Scientist: The target is a carrier domain-containing protein from Nocardia terpenica, possibly just one domain of it: MLSRIQLRDIFKVAIRYGVDDSEIGKPLTDDMDLSELGISSLELAEFTVRCEQEAGRELSLDIVMVRRVITVGDLLDLVEEMLVAR

The starting binder is a nanobody, numbered sequentially along its chain: QVQLVESGGGLVQSGDSLRLSCTASGRTFIINVMGWYRQAPGKRRELVADIKRNGRIEYADSVKGRFTISRDNTKDTVYLQMNSLKPEDTAVYYCNAFSIRGLRDYWGKGTQVTVSS

The predicted pose of the binder on its target:
């Protein structure tokens, strides 16, 4: 099962080209707002695909659940819950 | 288990105000979103307003400028101040709470708001 550290690392990779150079290398904290980071649906889709590849299964993310995600921590929480739910 | 208890509904006249409140109780994870939905007879339940734990708010277009949502995180309570009520605001208003942990929506039993012309 993917750990939260591994999920955070996957997220950093997925968003690397979608953030300003000034954000590269900085720690991502759970309370950072995804919209203020400039994260688009493309980066979220990339994150999802990478998580599915590492987990070896589909996550079945629902648009209603995704719309309720605000921060980095919310997104990681959502993926963790989906990994446990099977 | 989270329980949601609404109060503040009633019968009022067009132009009046009402204030709804809803308190979440019971053992819970962090409640990520609290809000209000409404359902008029023969219509689908629709979002009225929600407020996220970081204070970000969304309103339905039909209530912007008339309704105000607020949240007291220390009491797990959400409020909906409804001003300039119109007959088309008549509906059962449901409190909603959502937690990402557990992937659970919690719903109140609803409170009737009736606005006569």
């Amino acid at each position: 099962m993917l750990s939260r550290i591994q999920l955070r690392d996957i997220f950093k990779v997925a968003i690397r080209y979608g953030v300003d150079d000034s954000e590269i290398g900085k720690p991502l904290t759970d309370d950072m707002d995804l919209s203020e980071l400039g994260i688009s649906s493309l980066e979220l889709a990339e994150f999802t695909v990478r998580c599915e590849q590492e987990a070896g299964r589909e996550l079945s993310l629902d648009i209603v659940m995704v719309r309720r995600v605000i921060t980095v921590g919310d997104l990681l929480d959502l993926v963790e819950e989906m990994l446990v739910a099977r | 288990q989270v329980q949601l208890v609404e109060s503040g509904g009633g019968l009022v006249q067009s132009g009046d105000s009402l204030r709804l409140s809803c308190t979440a109780s019971g053992r819970t994870f962090i409640i990520n979103v609290m809000g209000w939905y409404r359902q008029a007879p023969g219509k689908r339940r629709e979002l009225v307003a929600d407020i996220k734990r970081n204070g970000r708010i969304e309103y339905a277009d039909s209530v912007k400028g008339r309704f105000t949502i607020s949240r007291d995180n220390t009491k797990d309570t959400v409020y909906l101040q409804m001003n300039s009520l119109k007959p088309e605001d008549t509906a059962v208003y449901y409190c909603n709470a959502f937690s990402i942990r557990g992937l659970r929506d919690y719903w109140g039993k609803g409170t009737q708001v009736t606005v006569s012309s």

Where does it sit?

Colleague: On a mostly helical patch where the target's hydrophobic I70 and L78 lie among charged residues. The binder's CDR1 meets the target's R68 and D74, CDR2 reaches D33, I70 and D74, and CDR3 runs from R68 across L78 to D77 and E81. All structures and binding effects here are computed, not measured, and may be mistaken.

Scientist: What do F98Y and S99A do in CDR3?

Colleague: The mutant is predicted to bind better and becomes the working design. The binder's ring at 98 still lies against the target's R68, and residue 99 has no lasting contact either way. The binder's I100 newly touches the target's V69, perhaps through a small loop shift that either mutation could cause.

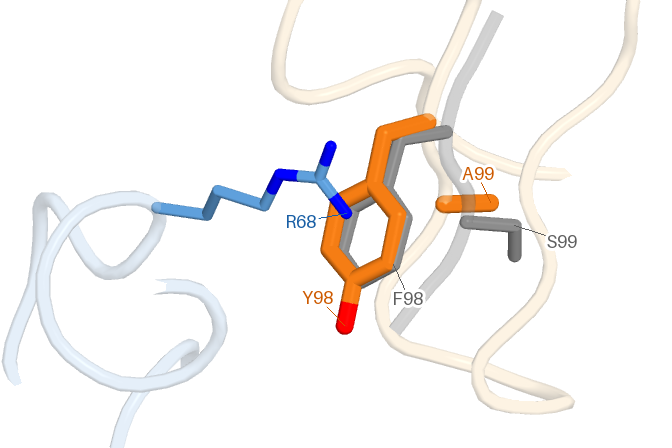
F98Y and S99A by the target's R68, with old side chains gray, new ones orange and target residues blue. Here and below, any dashes link polar atoms that lie close in one sampled model; a bond that most other predictions lack is treated as absent in the text.

Scientist: And V33S in CDR1 with N54L in CDR2?

Colleague: That pair is computed to be unfavorable. The binder's V33 rests on the target's R68, while N54 touches the target's I70 and hydrogen-bonds to D33. Leucine cannot make that bond, but the mutant has no reliable pose, so the cause is uncertain.

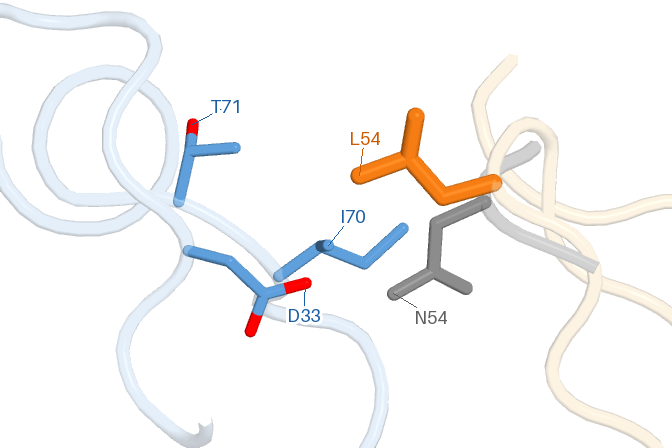
N54L laid onto the earlier pose, with the target's D33, I70 and T71.

Scientist: What about V33S with K52L and D105E?

Colleague: This mutant is predicted to bind better, and all three mutations carry forward. The binder's S33 adds a hydrogen bond to the target's R68. In CDR2, L52 keeps lysine's contact with the target's I70 but loses its bond to the R67 backbone. In CDR3, E105 gives up the salt bridge to R68, while the binder's D50 forms one. The binder's N32 also gains contact with R68, and Y98 with the target's V64, though N54 loses its bond to D33. The reorganization around R68 may explain the gain.

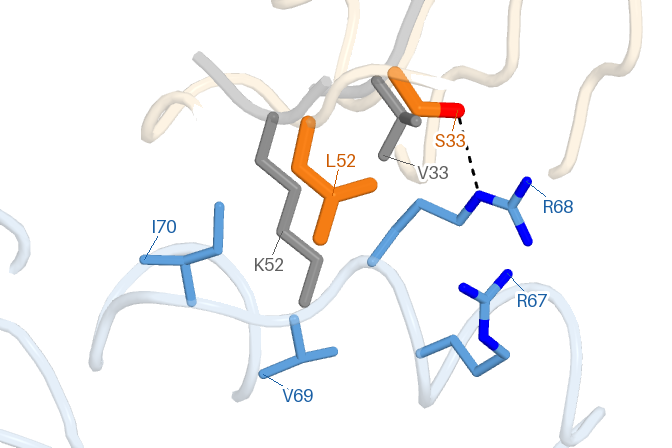
K52L and V33S beside the target's R67, R68, V69 and I70.

Scientist: How do R101P and G102N fare in CDR3?

Colleague: They are computed to be strongly unfavorable, with no dependable pose. The binder's R101 forms salt bridges with the target's D77, E80 and E81, and the G102 backbone bonds to E81. Proline removes the charge, and both replacements may restrict the loop.

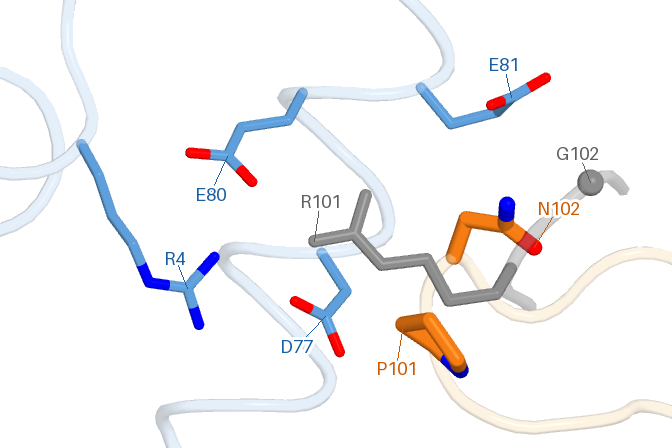
R101P and G102N near the target's R4, D77, E80 and E81.

Scientist: Take G102E with R104E.

Colleague: That mutant is predicted to bind much worse and has no clear placement. Glutamate replaces the binder's G102 right beside the target's E81, suggesting repulsion. The binder's R104 only grazes the target's M65, but reversing its charge makes the loop more negative still.

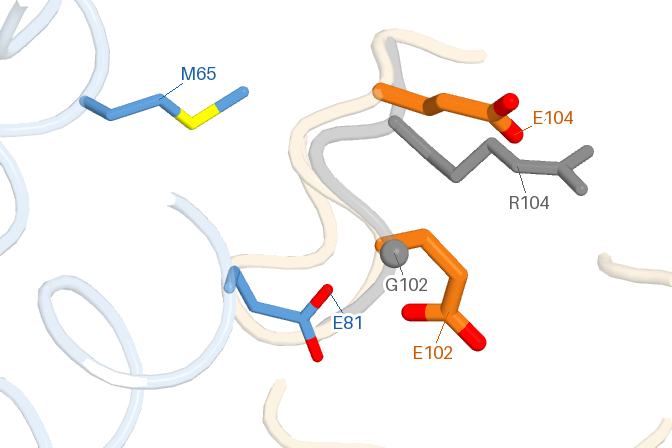
G102E and R104E overlaid on the earlier pose, with the target's M65 and E81.

Scientist: What happens with N54M, Y98N and A99F?

Colleague: Together they are computed to be very unfavorable, and the pose is uncertain. The binder's Y98 covers the target's V64, M65 and R68, which asparagine is probably too small to do. Phenylalanine adds bulk where A99 just brushes M65, and methionine alters the contact with the target's I70.

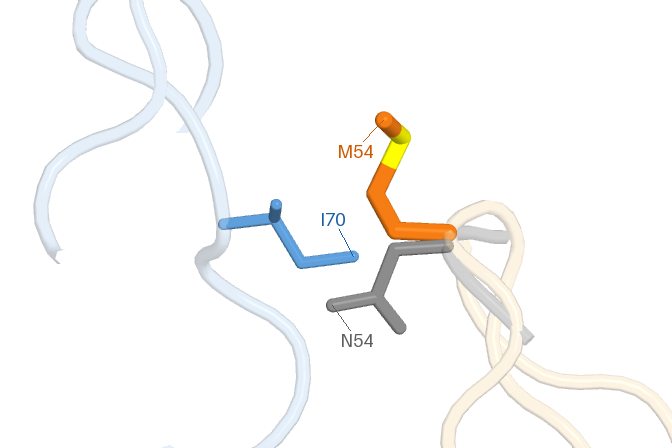
N54M laid onto the earlier pose beside the target's I70.

Scientist: And Y98F, I100W and G102D?

Colleague: The mutant is predicted to bind far worse, without a trustworthy pose. The starting binder accommodates F98, so I suspect the others. Tryptophan may crowd the space I100 fills among the target's R68, V69, D77 and L78, and aspartate brings negative charge toward E81.

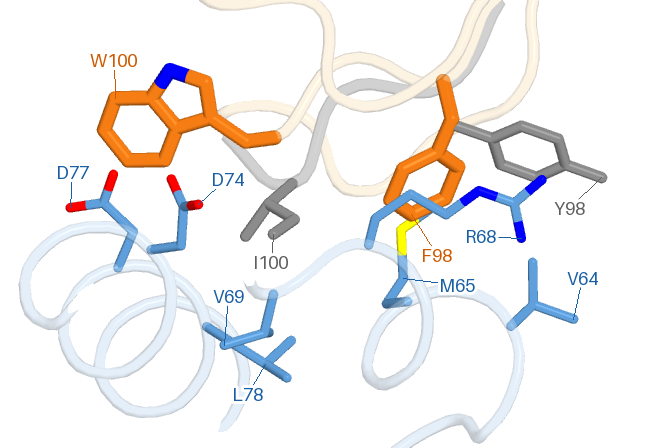
I100W and Y98F on the earlier pose, with the target's V64, M65, R68, V69, D74, D77 and L78.

Scientist: What about S33W with L103N?

Colleague: This combination is computed to be strongly unfavorable, leaving no convincing pose. Tryptophan replaces the binder's small hydroxyl bonded to the target's R68. Asparagine puts a polar group where the binder's L103 leans on the target's E81 and M82. Either crowding or lost hydrophobic contact could matter.

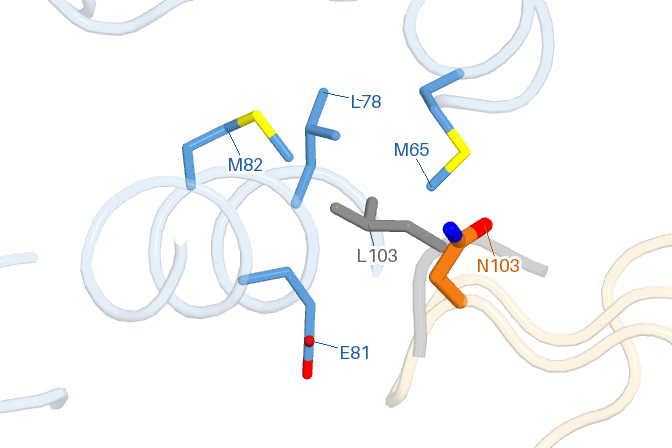
L103N near the target's M65, L78, E81 and M82.

Scientist: How about R53K with N54L in CDR2?

Colleague: That mutant is predicted to bind much better and is the new working design. The binder's K53 keeps the salt bridge to the target's D74 and adds packing against D74 and I70. L54 lies against both I70 and the target's D33. The binder's I100 gains the target's M65, while S33 loses packing on R68 but keeps its hydrogen bond.

Scientist: Yet N54L also appears in an unfavorable mutant.

Colleague: Context may matter. Here asparagine has already lost its bond to the target's D33, so leucine presumably sacrifices less. Its effect can't be separated from that of R53K.

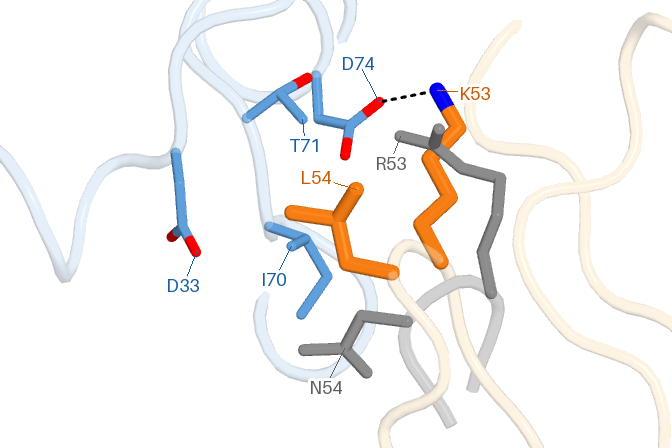
R53K and N54L with the target's D33, I70, T71 and D74.

Scientist: What do D50E and I100L do?

Colleague: They are computed to be markedly unfavorable. The binder's E50 bridges to the target's R67 as well as R68, but L100 loses isoleucine's contacts with R68, D77 and L78. The binder's Y98 also leaves the target's V64 and M65. The extra salt bridge seems not to repay the lost packing.

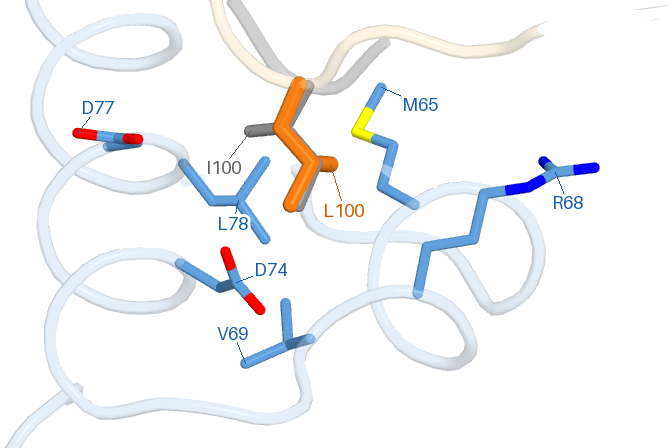
I100L among the target's M65, R68, V69, D74, D77 and L78.

Scientist: And N32Q in CDR1 with R56K in CDR2?

Colleague: The mutant is predicted to bind far worse. The binder's Q32 keeps its contacts with the target's R68 and D74 and adds a bond to the R68 backbone. K56 retains arginine's links to the target's D33, S35 and I70. Those contacts don't explain the drop, though the binder's I100 losing the target's M65 and V69 may contribute.

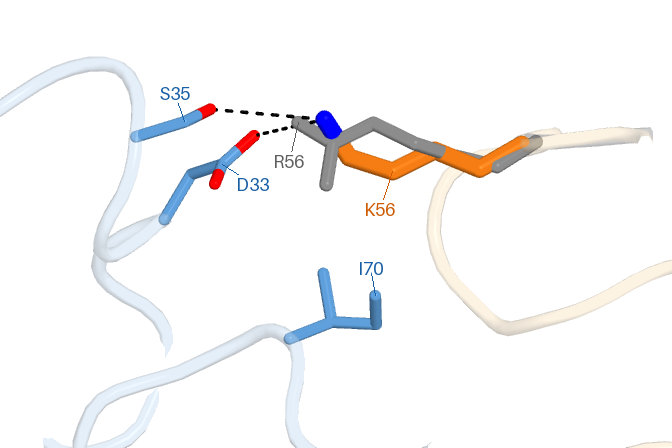
R56K beside the target's D33, S35 and I70.

Scientist: Consider L54F, R56S and I100P.

Colleague: The set is computed to be highly unfavorable, with no settled pose. Serine cannot replace the binder's salt bridge from R56 to the target's D33. Proline probably disrupts the broad packing of I100, and phenylalanine adds bulk beside the target's I70.

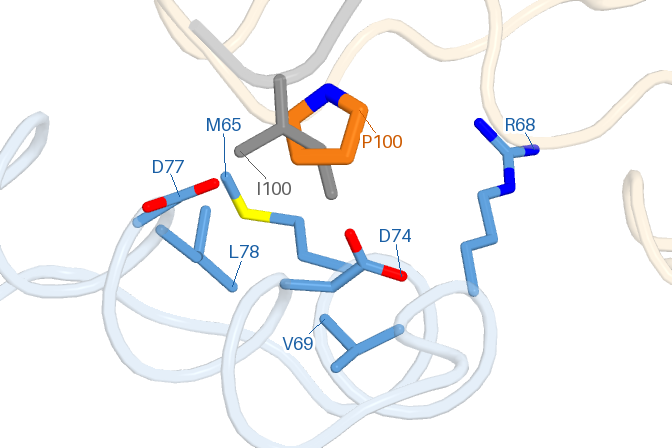
I100P with the target's M65, R68, V69, D74, D77 and L78.

Scientist: What about Y98K, R101Y and G102Y?

Colleague: This mutant is predicted to bind much worse and cannot be placed reliably. The binder trades a ring for positive charge next to the target's R68, loses its R101 salt bridge to D77, and gains bulk where G102 approaches E81. Any of these could hurt.

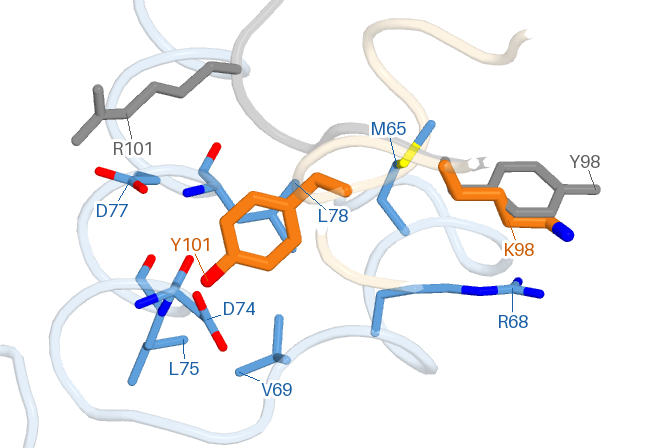
R101Y and Y98K on the earlier pose, with the target's M65, R68, V69, D74, L75, D77 and L78.

Scientist: And S33A, D50N and K53R?

Colleague: They are computed to be very unfavorable, and no firm pose emerges. The binder loses both the S33 hydroxyl and the D50 charge that hold the target's R68. That seems the likelier cause, since arginine at 53 pairs with the target's D74 in earlier designs.

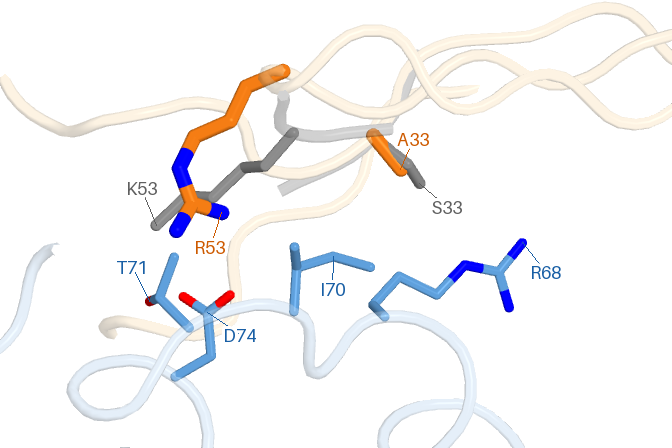
K53R and S33A laid onto the earlier pose, with the target's R68, I70, T71 and D74.

Scientist: How do R56P, Y98W and I100L fare?

Colleague: The mutant is predicted to bind far worse. The binder's W98 keeps tyrosine's partners, but P56 loses the bonds to the target's D33 and S35 and only skims I70. L100 again misses the target's D77 and L78, suggesting that isoleucine's shape matters.

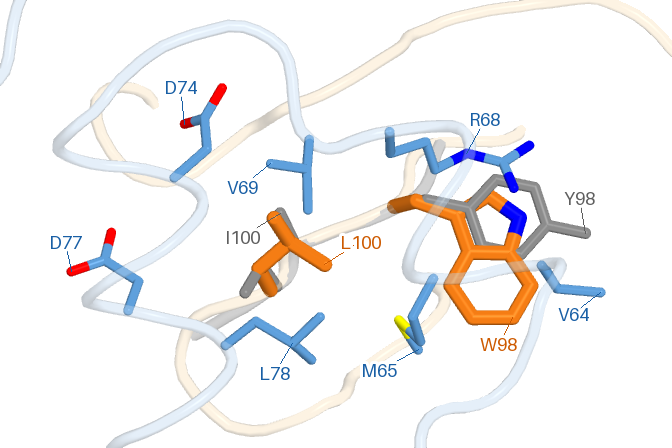
I100L and Y98W with the target's V64, M65, R68, V69, D74, D77 and L78.

Scientist: Take D50L with Y98K.

Colleague: That pair is computed to be strongly unfavorable, with the pose in doubt. Both mutations affect the target's R68. The binder's D50 salt bridge goes, and the Y98 ring gives way to a charge that probably repels it.

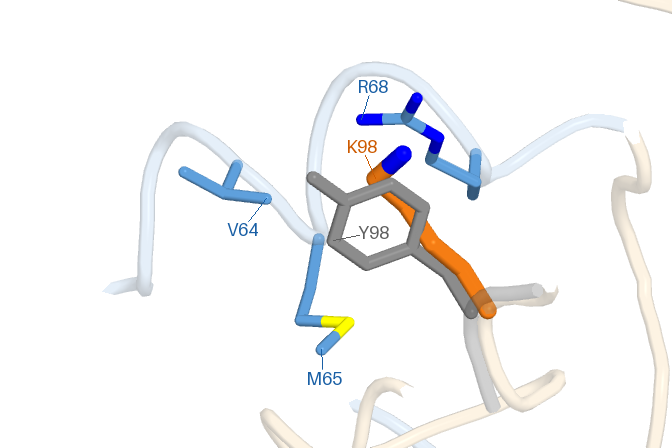
Y98K overlaid on the earlier pose, with the target's V64, M65 and R68.

Scientist: What of R56S, I100V and L103V?

Colleague: This mutant is predicted to bind much worse and lacks a credible pose. All three binder side chains shrink. The valines may fall short of the target's L78 and M82, and serine gives up the charge pairing with D33.

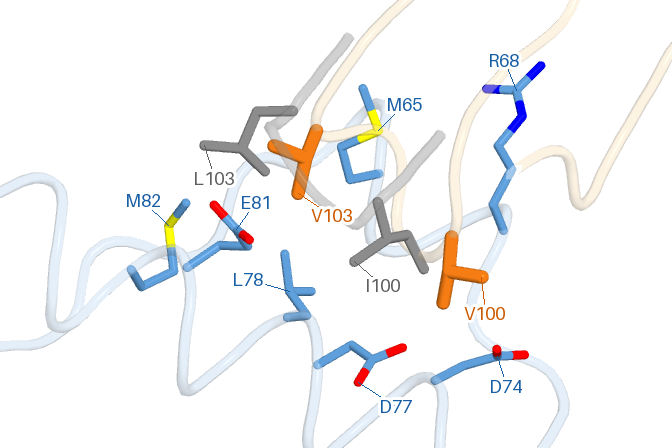
I100V and L103V on the earlier pose, with the target's M65, R68, D74, D77, L78, E81 and M82.

Scientist: And A99S with I100W?

Colleague: They are computed to be highly unfavorable, again with no reliable pose. Serine restores the binder's starting residue at a position that hardly meets the target. That points toward tryptophan, probably too large for the space I100 occupies.

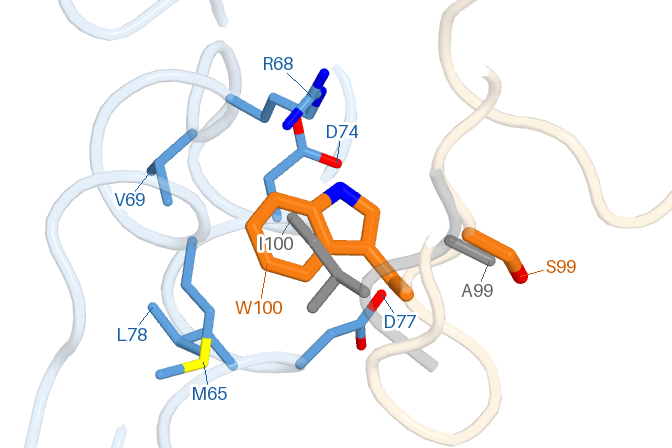
I100W and A99S near the target's M65, R68, V69, D74, D77 and L78.

Scientist: Which design is best overall?

Colleague: The one carrying V33S, K52L, R53K, N54L, F98Y, S99A and D105E. It is predicted to bind far better than the start, with moderate confidence in its interface: QVQLVESGGGLVQSGDSLRLSCTASGRTFIINSMGWYRQAPGKRRELVADILKLGRIEYADSVKGRFTISRDNTKDTVYLQMNSLKPEDTAVYYCNAYAIRGLREYWGKGTQVTVSS

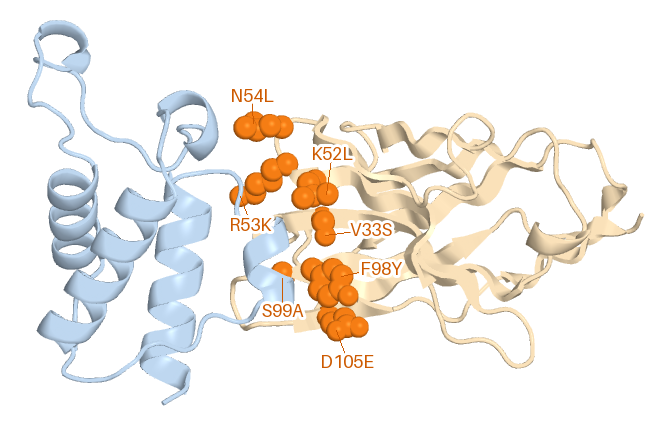
The final complex, with the target pale blue, the binder pale orange and side chains that differ from the start as orange spheres.

Scientist: So what does this target want?

Colleague: The predictions favor surrounding the target's R68 with a small hydrogen-bonding residue at binder position 33, aspartate at 50 and an aromatic ring at 98. They favor isoleucine at 100, spanning the target's M65, V69 and L78, and leucines at 54 and 103, against the target's I70 and M82 respectively. The binder's K53, R56 and R101 supply positive charge for the target's D74, D33 and D77, while N32 bonds to D74 and the G102 backbone to E81.

They argue against replacing the binder's I100 or G102, removing those salt bridges, or placing like charges beside the target's R68 or E81. Every mutant changes several residues, so these preferences for single positions remain inferences.